The starting design is a 124-residue nanobody directed at a DUF4833 domain-containing protein from Trichomonas vaginalis.

Target sequence: MTQEKVSYELFRFTKSENKNYVVYEVVMKKDDPTKMDTVHGYWVLGQTDGSIEELNWFEKKFGYGIQIDKVEEDKITFHCVAIKYFVLICEKAGDKYQCRTEIDGVQAYISSIYIDVTTVILIKPVIHSITVTGHAVDDGREVKQVIVPNKK

Starting nanobody: QVQLVESGGGLVQAGGSLKVSCAASGRTISELHNAWFRQAPGKEREFVSGILTDGTTGYADSVKGRFTISRDNTKNTVSLQMDSLKPEDTAVYYCAAIDEELSSDLRFYYIDYWGQGTQVTVSS

Backbone model:
């Protein structure tokens, strides 16, 4: 029996259309669980039974997937593929792993991304907005940024 | 203007093989990410297979090991070889393309071009 990898939840990507969401987690190295290996996203099917599913190849490349930009011993820099300029840094903050990013001009630990989207018939979503929420590194206050598509 | 036209659909017995092809015009196909989607009656359109501009390929779990995507730059086509076909593979198969050079701050499941589809029917 192979031991499963150690991982920690970082934040969630939720959506307006239903209760399904993506969890992003940091996965620790199999041979050294004190060191970060990668960031991984997976579905939680909250609309039905809460079961877990992997993102499929298309979702990874063009939807809810992430792109690792750099792996260092004490941090991983990455972005969500759908929000290319929104760069996140996974690091250990106290006893927790968290993702640091800039939210509304403030350095913050991200807690969630919410997408207000209408999925049209041919897998061609209409994105109304994306809301990023977190807590400021300096004092823990809630910060929020709303991102609106340029083509509106 | 990019146009995508599928061909090669038809009727085949379970366990058989079929190849569908997608011909592109207005653009060199290797400059685009290409994908196959399918839609069975009463179901939502679903991802089948994709090939990136750099040649990286991917497959839905339901078809992995049975389907092979390929690109022929001489004919400007993307093809899907479907082996070990099952009745549940019956669907209209759609060619799709994504143009990475289109500028956007947000790209979420955008398909820039769709073909009109080709019917594949697998009988038991």
């Amino acid at each position: 029996m192979t031991q499963e990898k150690v991982s920690y939840e970082l934040f969630r990507f939720t959506k307006s259309e239903n209760k399904n969401y993506v969890v992003y987690e940091v996965v620790m190295k199999k041979d050294d669980p004190t060191k970060m290996d990668t960031v991984h996203g997976y579905w939680v099917l909250g609309q039905t039974d809460g079961s877990i599913e992997e993102l499929n190849w298309f979702e990874k490349k063009f939807g809810y997937g992430i792109q690792i930009d750099k792996v260092e011993e004490d941090k991983i820099t990455f972005h969500c593929v759908a929000i290319k300029y929104f760069v996140l840094i996974c690091e250990k903050a106290g006893d927790k792993y968290q993702c640091r990013t800039e939210i509304d001009g403030v350095q913050a630990y991200i807690s969630s991304i919410y997408i207000d989207v209408t999925t049209v018939i041919l897998i061609k979503p209409v994105i109304h907005s994306i809301t990023v929420t977190g807590h400021a590194v300096d004092d823990g206050r809630e910060v929020k940024q709303v991102i609106v598509p340029n083509k509106k | 203007q990019v146009q995508l036209v599928e061909s090669g659909g038809g009727l085949v017995q379970a366990g058989g093989s079929l190849k569908v092809s997608c011909a592109a015009s207005g653009r060199t196909i290797s400059e685009l990410h290409n994908a196959w989607f399918r839609q069975a009656p009463g179901k939502e359109r679903e991802f089948v297979s994709g090939i990136l501009t750099d040649g990286t390929t991917g497959y839905a779990d339901s078809v992995k090991g049975r389907f092979t995507i390929s690109r022929d730059n001489t004919k400007n086509t993307v093809s899907l070889q479907m082996d070990s076909l099952k009745p549940e593979d019956t669907a209209v198969y759609y060619c799709a393309a994504i143009d990475e050079e289109l500028s956007s701050d947000l790209r979420f499941y955008y398909i820039d071009y769709w073909g009109q589809g080709t019917q594949v029917t697998v009988s038991s």

All structures and binding changes described here come from computational prediction, not measurement. Residues are numbered sequentially along each chain, without an antibody numbering scheme.

The nanobody sits against a target helix bearing Trp57, Phe58 and Phe62, which it covers with framework residues Phe37 and Phe47, CDR1 His33, CDR2 Leu52, and CDR3 Ile98 and Ile111. CDR3 also reaches neighbouring surfaces: Leu106 lies against target Ile83, Ile130 and Pro149, and Phe108 against target Gly63, Tyr64, Ala82, Ile115 and Ile127. Binder Arg107 and Tyr109 form main-chain hydrogen bonds with target Ala82 and Phe62, respectively.

## Variant 1

The variant carrying p.Thr56Ala, p.Gly58Asn and p.Phe108Tyr is modelled as a severely compromised binder relative to the start. Binder Thr56 and Gly58 originally graze target Trp57, while tyrosine at 108 adds a hydroxyl to a ring in largely nonpolar surroundings. Burying that hydroxyl may be costly, but without a reliable pose the cause stays open.

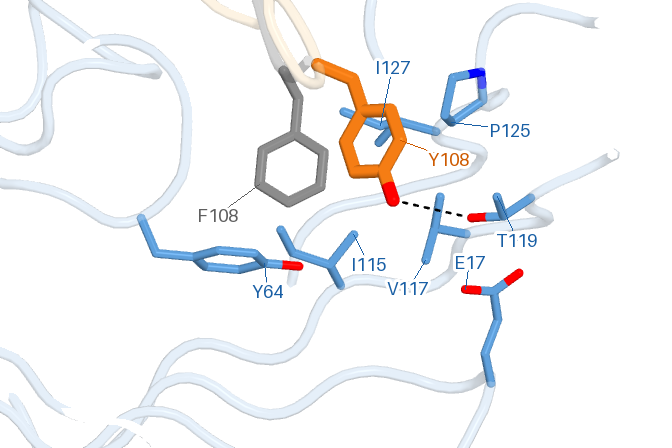
Mutation p.Phe108Tyr (old side chain gray, new orange) is shown with target residues in blue, including Tyr64, Ile115 and Ile127. Throughout, dashed lines are the polar contacts of just the one model drawn; the text follows the consensus of the predictions, so the two can differ.

## Variant 2

Swapping in p.Gly50Asp, p.Asp105Gly and p.Tyr109Asn is expected to give a much weaker binder than the start. No dependable pose emerges. The mutations remove the side chain that hydrogen-bonds to target Asn150 and the ring lying along the target helix, and they put a charge near target Trp57. Any of these could contribute.

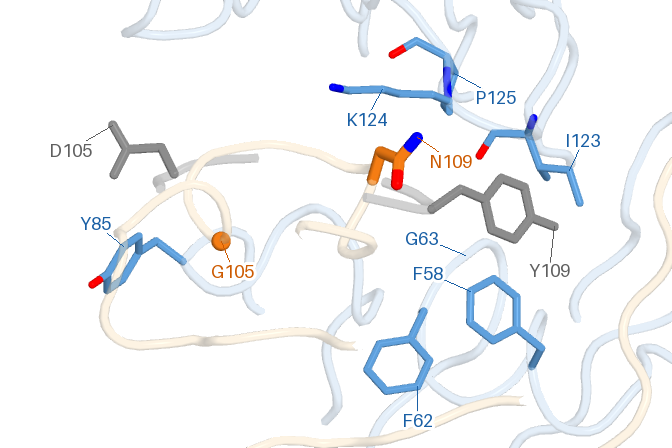
Mutations p.Tyr109Asn and p.Asp105Gly are overlaid on the earlier pose, with target Phe58, Phe62 and Tyr85.

## Variant 3

Against the start, p.Gly58Arg, p.Leu106Gly and p.Tyr109Glu are predicted to leave a far poorer binder, which cannot be placed with confidence. Glycine strips away the leucine that meets target Ile83, Ile130 and Pro149, and glutamate brings a charge toward target Phe58 and Glu59. Lost hydrophobic packing is a plausible cause. The starting design stays in place.

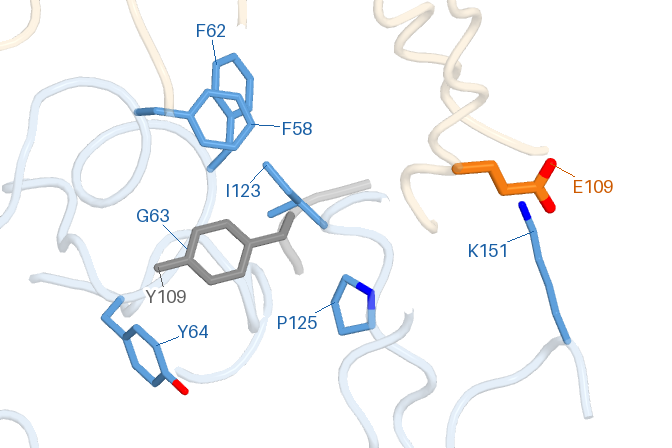
Mutation p.Tyr109Glu is overlaid on the earlier pose, beside target Phe58, Phe62 and Tyr64.

## Variant 4

With p.Ser104Tyr, p.Asp105Asn and p.Tyr109Leu, the nanobody is modelled as an improved binder, and all three mutations are carried forward. Where Asp105 engages only target Asn150, Asn105 hydrogen-bonds to the backbone of target Val148 and Asn150 and pairs its main chain with target Lys84. Neighbouring Leu106 gains target Ile147 and Val148, suggesting that the neutral amide lets the loop settle closer. Leu109 covers less surface than tyrosine but keeps the backbone bond to target Phe62, and Tyr104 only brushes the target. Their separate contributions are unresolved.

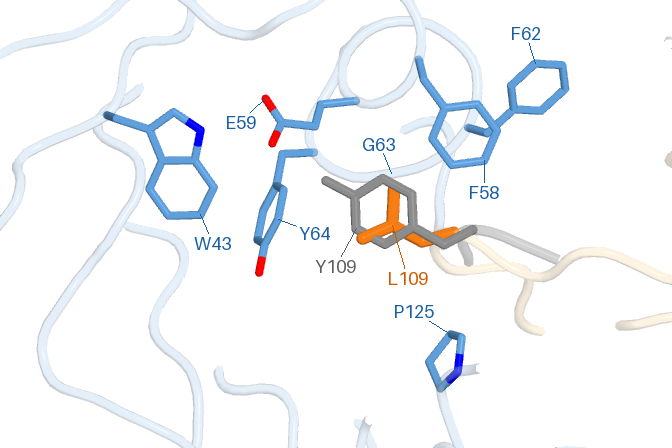
Mutation p.Tyr109Leu is shown with target Phe58, Glu59, Phe62 and Gly63.

## Variant 5

Introducing p.Leu52Gly, p.Arg107Val and p.Leu109Tyr is expected to weaken binding relative to variant 4, which remains the best design so far. Val107 preserves the main-chain bond to target Ala82 and adds contact with target Lys84, while Tyr109 recovers its original contacts. Gly52, however, gives up leucine's packing against target Trp57 and Phe62, the most visible loss though not an isolated cause.

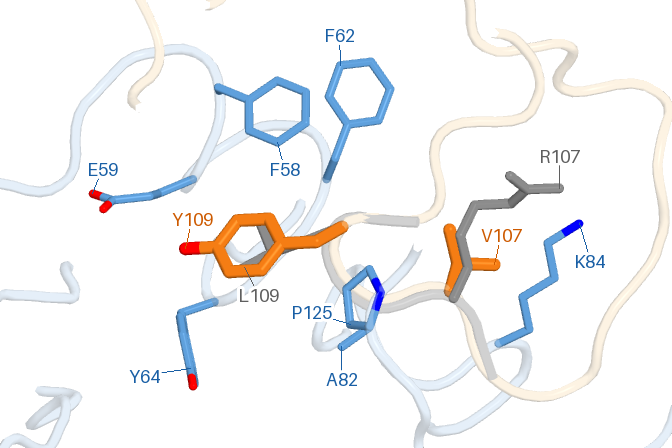
Mutations p.Leu109Tyr and p.Arg107Val appear with target Phe58, Phe62, Ala82 and Lys84.

## Variant 6

Against variant 4, p.Thr56Asp, p.Ser103Gly and p.Phe108Ile are predicted to make a better binder, which becomes the best design so far. Asp56 forms a salt bridge with target Lys61, and the backbone of adjacent binder Thr57 bonds to target Trp57. Gly103 gains a backbone hydrogen bond to target Asn150, perhaps through added flexibility. Ile108 occupies much the same hydrophobic site as phenylalanine, trading target Phe13 for Pro125.

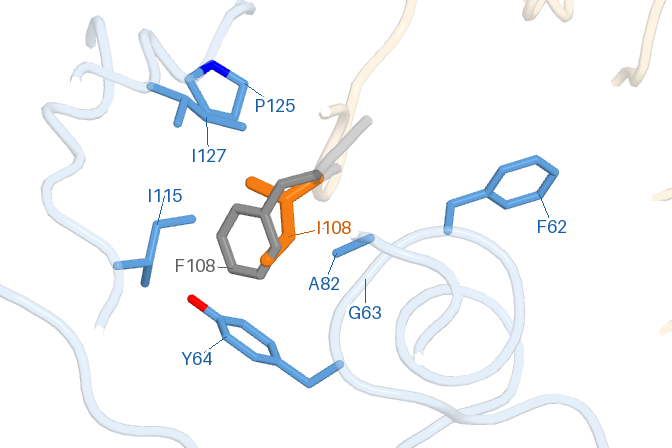
Mutation p.Phe108Ile is shown among target Tyr64, Ala82, Ile115, Pro125 and Ile127.

## Variant 7

The combination of p.Gly50Val, p.Ile98Val and p.Leu106Val is modelled as a badly compromised binder beside variant 6. The shorter Val106 keeps target Ile130 and Pro149 but loses Ile83, Ile127, Ile147 and Val148, and Val98 scarcely reaches target Phe62. Val50 does rest against target Trp57, yet the nearby salt bridge to target Lys61 disappears, possibly because the extra bulk displaces CDR2.

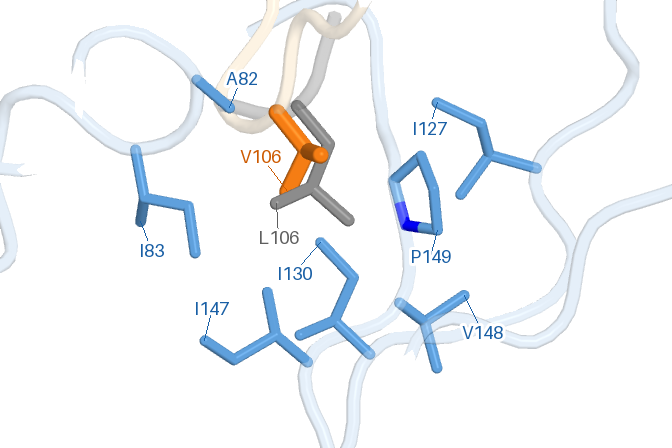
Mutation p.Leu106Val is shown with target Ile83, Ile127, Ile130 and Pro149.

## Variant 8

Swapping p.Leu52Tyr, p.Leu106Lys and p.Leu109Phe into variant 6 is expected to weaken binding greatly. Lys106 loses leucine's packing, consistent with a charged group being unwelcome among the target's isoleucines. Phe109 lacks the backbone bond to target Phe62, and Tyr52 loses target Trp57. A new salt bridge from binder Glu100 to target Lys84 apparently cannot compensate.

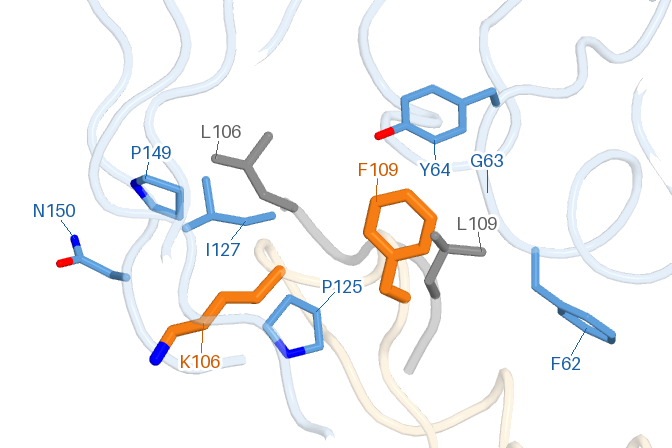
Mutations p.Leu109Phe and p.Leu106Lys appear with target Tyr64, Pro125, Ile127 and Asn150.

## Variant 9

Against variant 6, p.Gly50Gln, p.Tyr59Thr and p.Leu106Tyr are predicted to leave a far poorer binder. Tyrosine may be too large and polar for the aliphatic pocket around binder position 106, and both CDR2 mutations alter residues bordering target Trp57. There is no trustworthy pose to distinguish these effects.

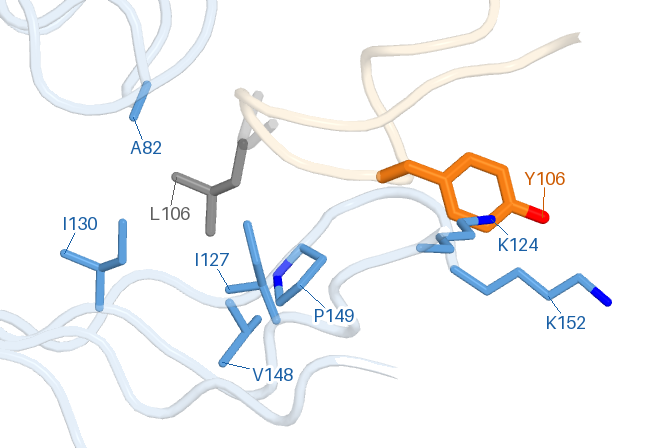
Mutation p.Leu106Tyr is overlaid on the earlier pose, near target Ile127, Ile130 and Pro149.

## Variant 10

The variant with p.Gly58Met, p.Tyr104Ala and p.Leu106Ile is modelled as severely compromised relative to variant 6. Ile106 retains most of leucine's contacts but misses target Ile83, and Ala104 gives up packing against target Lys151. Met58 leans on target Trp57 while CDR2 loses its polar links to target Trp57 and Lys61, echoing the pattern seen with Val50.

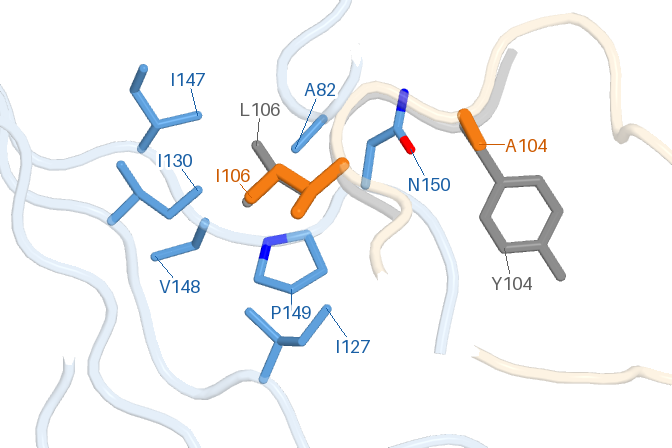
Mutations p.Leu106Ile and p.Tyr104Ala are shown with target Ile130, Ile147, Pro149 and Asn150.

## Variant 11

Introducing p.Tyr104Phe, p.Leu106Gly and p.Tyr110Ile is expected to give a much weaker binder than variant 6. Phe104 finds target Tyr85 and Pro149, and Ile110 finds target Ile127, but Gly106 makes no lasting contact. Binder Asn105 also loses its bonds to target Lys84 and Val148, suggesting that the leucine anchors the surrounding loop.

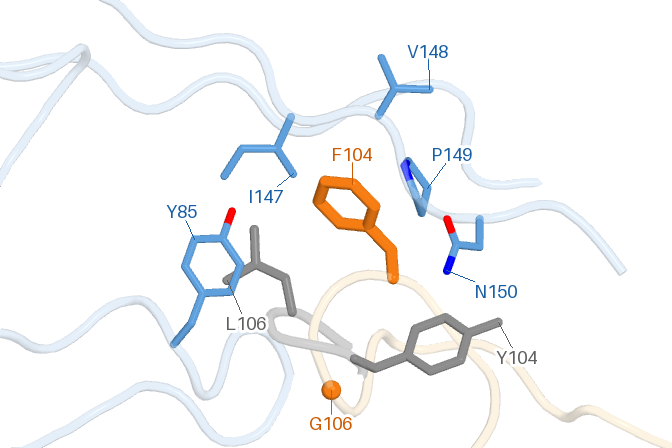
Mutations p.Leu106Gly and p.Tyr104Phe appear with target Tyr85, Val148 and Pro149, the old binder overlaid on the new pose.

## Variant 12

Against variant 6, p.His33Met, p.Tyr104Leu and p.Asn105Gln are predicted to make a far poorer binder. Glutamine keeps the amide but extends it by a methylene, and the hydrogen bonds to target Lys84, Val148 and Asn150 vanish, so reach seems to matter. Leu104 loses target Lys151 and Met33 gains target Phe58. The whole pose also shifts, which complicates attribution.

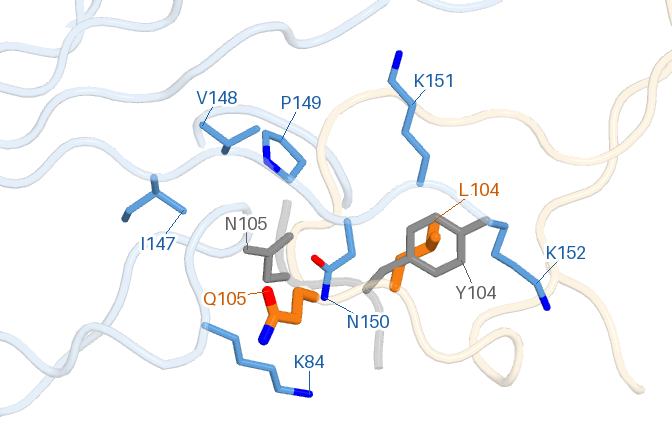
Mutations p.Asn105Gln and p.Tyr104Leu are shown with target Lys84, Val148, Asn150 and Lys151.

## Variant 13

With p.Ile98Tyr, p.Arg107Glu and p.Ile108Leu, the nanobody is modelled as heavily compromised compared with variant 6. Glu107 loses the main-chain bond to target Ala82 that both arginine and valine support. Leu108 retains only target Ala82 and Ile127, while Tyr98 still meets target Phe62. Backbone bonds from binder Gly103 and Asn105 also go, suggesting a general loosening of CDR3.

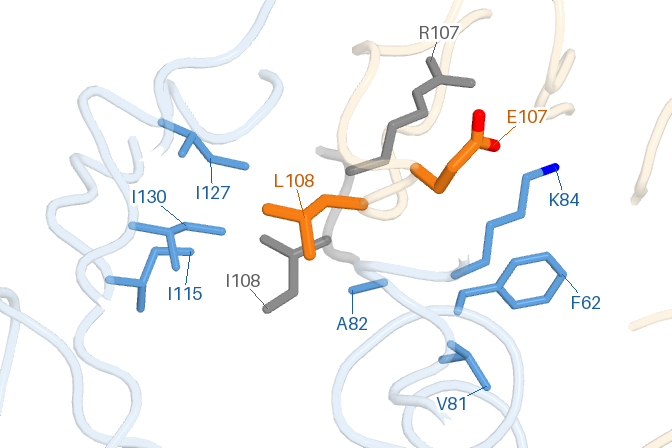
Mutations p.Ile108Leu and p.Arg107Glu appear with target Ala82, Lys84, Ile115 and Ile127.

## Variant 14

Swapping in p.Gly58Ser, p.Leu109Phe and p.Tyr110His is expected to leave binding far weaker than in variant 6. Phe109 broadens its contacts, and His110 exchanges target Phe62 for a hydrogen bond to target Lys124, so CDR3 contacts explain little. Ser58, like methionine before it, presses on target Trp57 as the CDR2 bonds to target Trp57 and Lys61 break. Even a small side chain may crowd this spot.

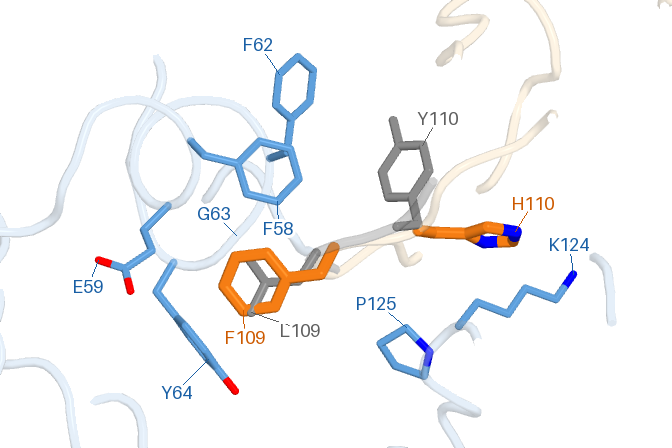
Mutations p.Leu109Phe and p.Tyr110His are shown with target Phe58, Phe62, Lys124 and Pro125.

## Variant 15

Against variant 6, p.Leu52Asp, p.Glu100Thr and p.Tyr110Phe are predicted to make a better binder, and all three are carried forward. Asp52 stays against target Trp57 and joins binder Asp56 in pairing with target Lys61, a replacement interaction that glycine at 52 could not offer. Phe110 moves from target Phe62 to Lys124, Pro125 and Ile127, a surface that may suit a ring without a hydroxyl. Position 100 has no stable target contact before or after.

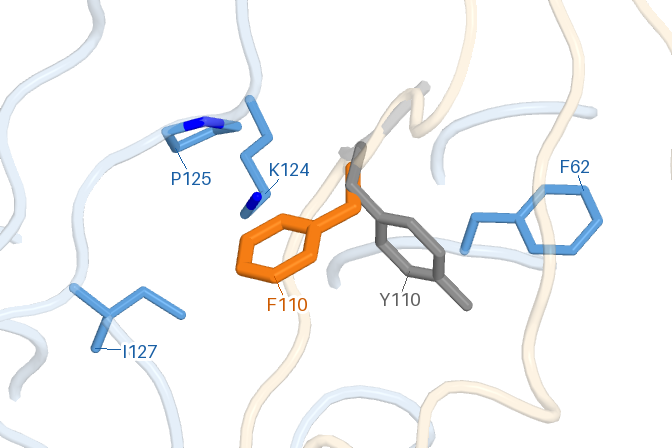
Mutation p.Tyr110Phe is shown with target Phe62, Lys124, Pro125 and Ile127.

## Variant 16

The variant bearing p.Ile98Arg, p.Asn105Asp and p.Leu109Ile is modelled as severely compromised relative to variant 15. Asp105 loses asparagine's hydrogen-bond network, plausibly because a carboxylate cannot donate to backbone carbonyls. The beta-branched Ile109 loses the main-chain bond to target Phe62. Arg98 bonds to that backbone instead but no longer covers target Phe58.

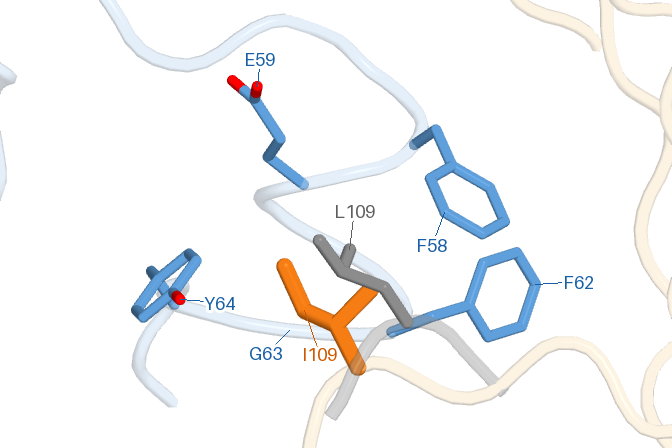
Mutation p.Leu109Ile appears beside target Phe58, Phe62, Gly63 and Tyr64.

## Variant 17

Introducing p.Asp56Asn, p.Ile98Val and p.Leu102His into variant 15 is expected to give a much weaker binder. Neutral Asn56 loses both the salt bridge to target Lys61 and the hydrogen bond to target Trp57, suggesting that charge matters here. Val98 again recedes from the target helix, and His102 lacks leucine's backbone bond to target Lys151.

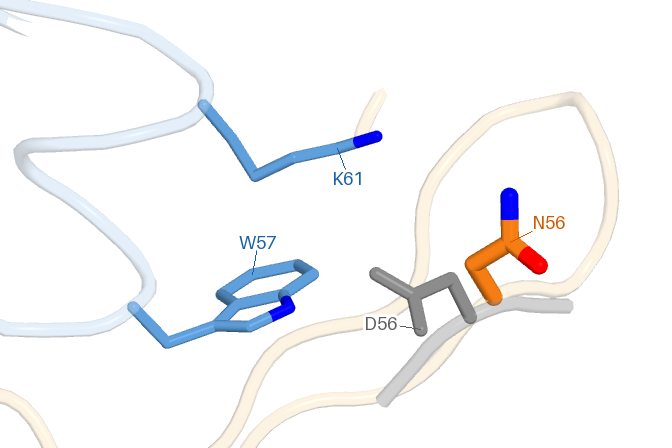
Mutation p.Asp56Asn is shown with target Trp57 and Lys61.

## Variant 18

Against variant 15, p.Gly50Ile, p.Gly58Glu and p.Leu106Phe are predicted to leave a far poorer binder, with no reliable placement on the target. Both glycines bordering target Trp57 acquire side chains, and a rigid ring replaces the well-enclosed Leu106. Crowding at either site is a reasonable but unconfirmed explanation.

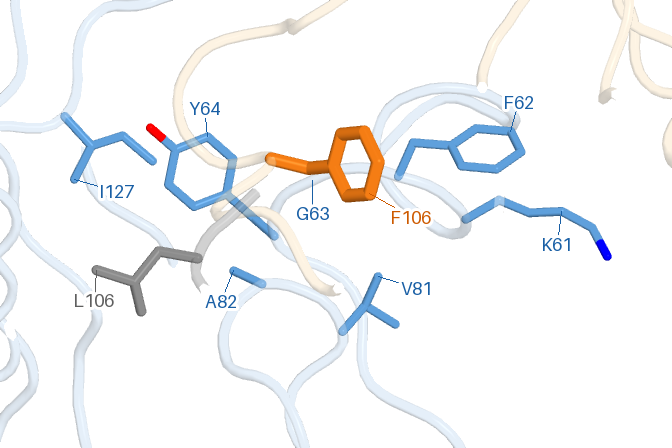
Mutation p.Leu106Phe is overlaid on the earlier pose, with target Phe62, Tyr64, Ala82 and Ile127.

## The final design and the target's preferences

Variant 15 is the best design overall, with a confidently modelled interface and predicted binding far better than the start. It combines the mutations of variants 4, 6 and 15.

Final nanobody: QVQLVESGGGLVQAGGSLKVSCAASGRTISELHNAWFRQAPGKEREFVSGIDTDGDTGYADSVKGRFTISRDNTKNTVSLQMDSLKPEDTAVYYCAAIDTELGYNLRILFIDYWGQGTQVTVSS

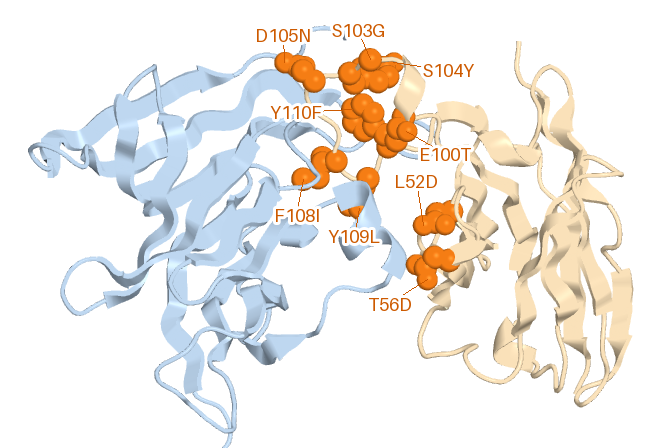
The final complex is shown with the target in pale blue, the binder in pale orange and side chains that differ from the start as orange spheres.

The predictions favor a CDR3 that combines close hydrophobic fit with backbone hydrogen bonds. Leu106 fills the pocket lined by target Ile83, Ile127, Ile130 and Ile147, and Asn105 supplies a short, neutral amide for the target backbone at Val148 and Asn150. Ile108, Leu109 and Phe110 provide nonpolar packing, while the main chain at binder positions 107 and 109 pairs with target Ala82 and Phe62. At the target helix, the predictions favor covering the aromatic residues with binder Phe37, Phe47, Ile98 and Ile111, and meeting target Lys61 with aspartates at binder positions 52 and 56.

They disfavor replacing Leu106, adding side chains at binder Gly50 or Gly58, changing Ile98, and lengthening or charging Asn105. Extra contact appears to be a poor trade when it costs the salt bridge or backbone pairing. Because every variant carries several mutations, these preferences are inferences from recurring patterns rather than isolated effects.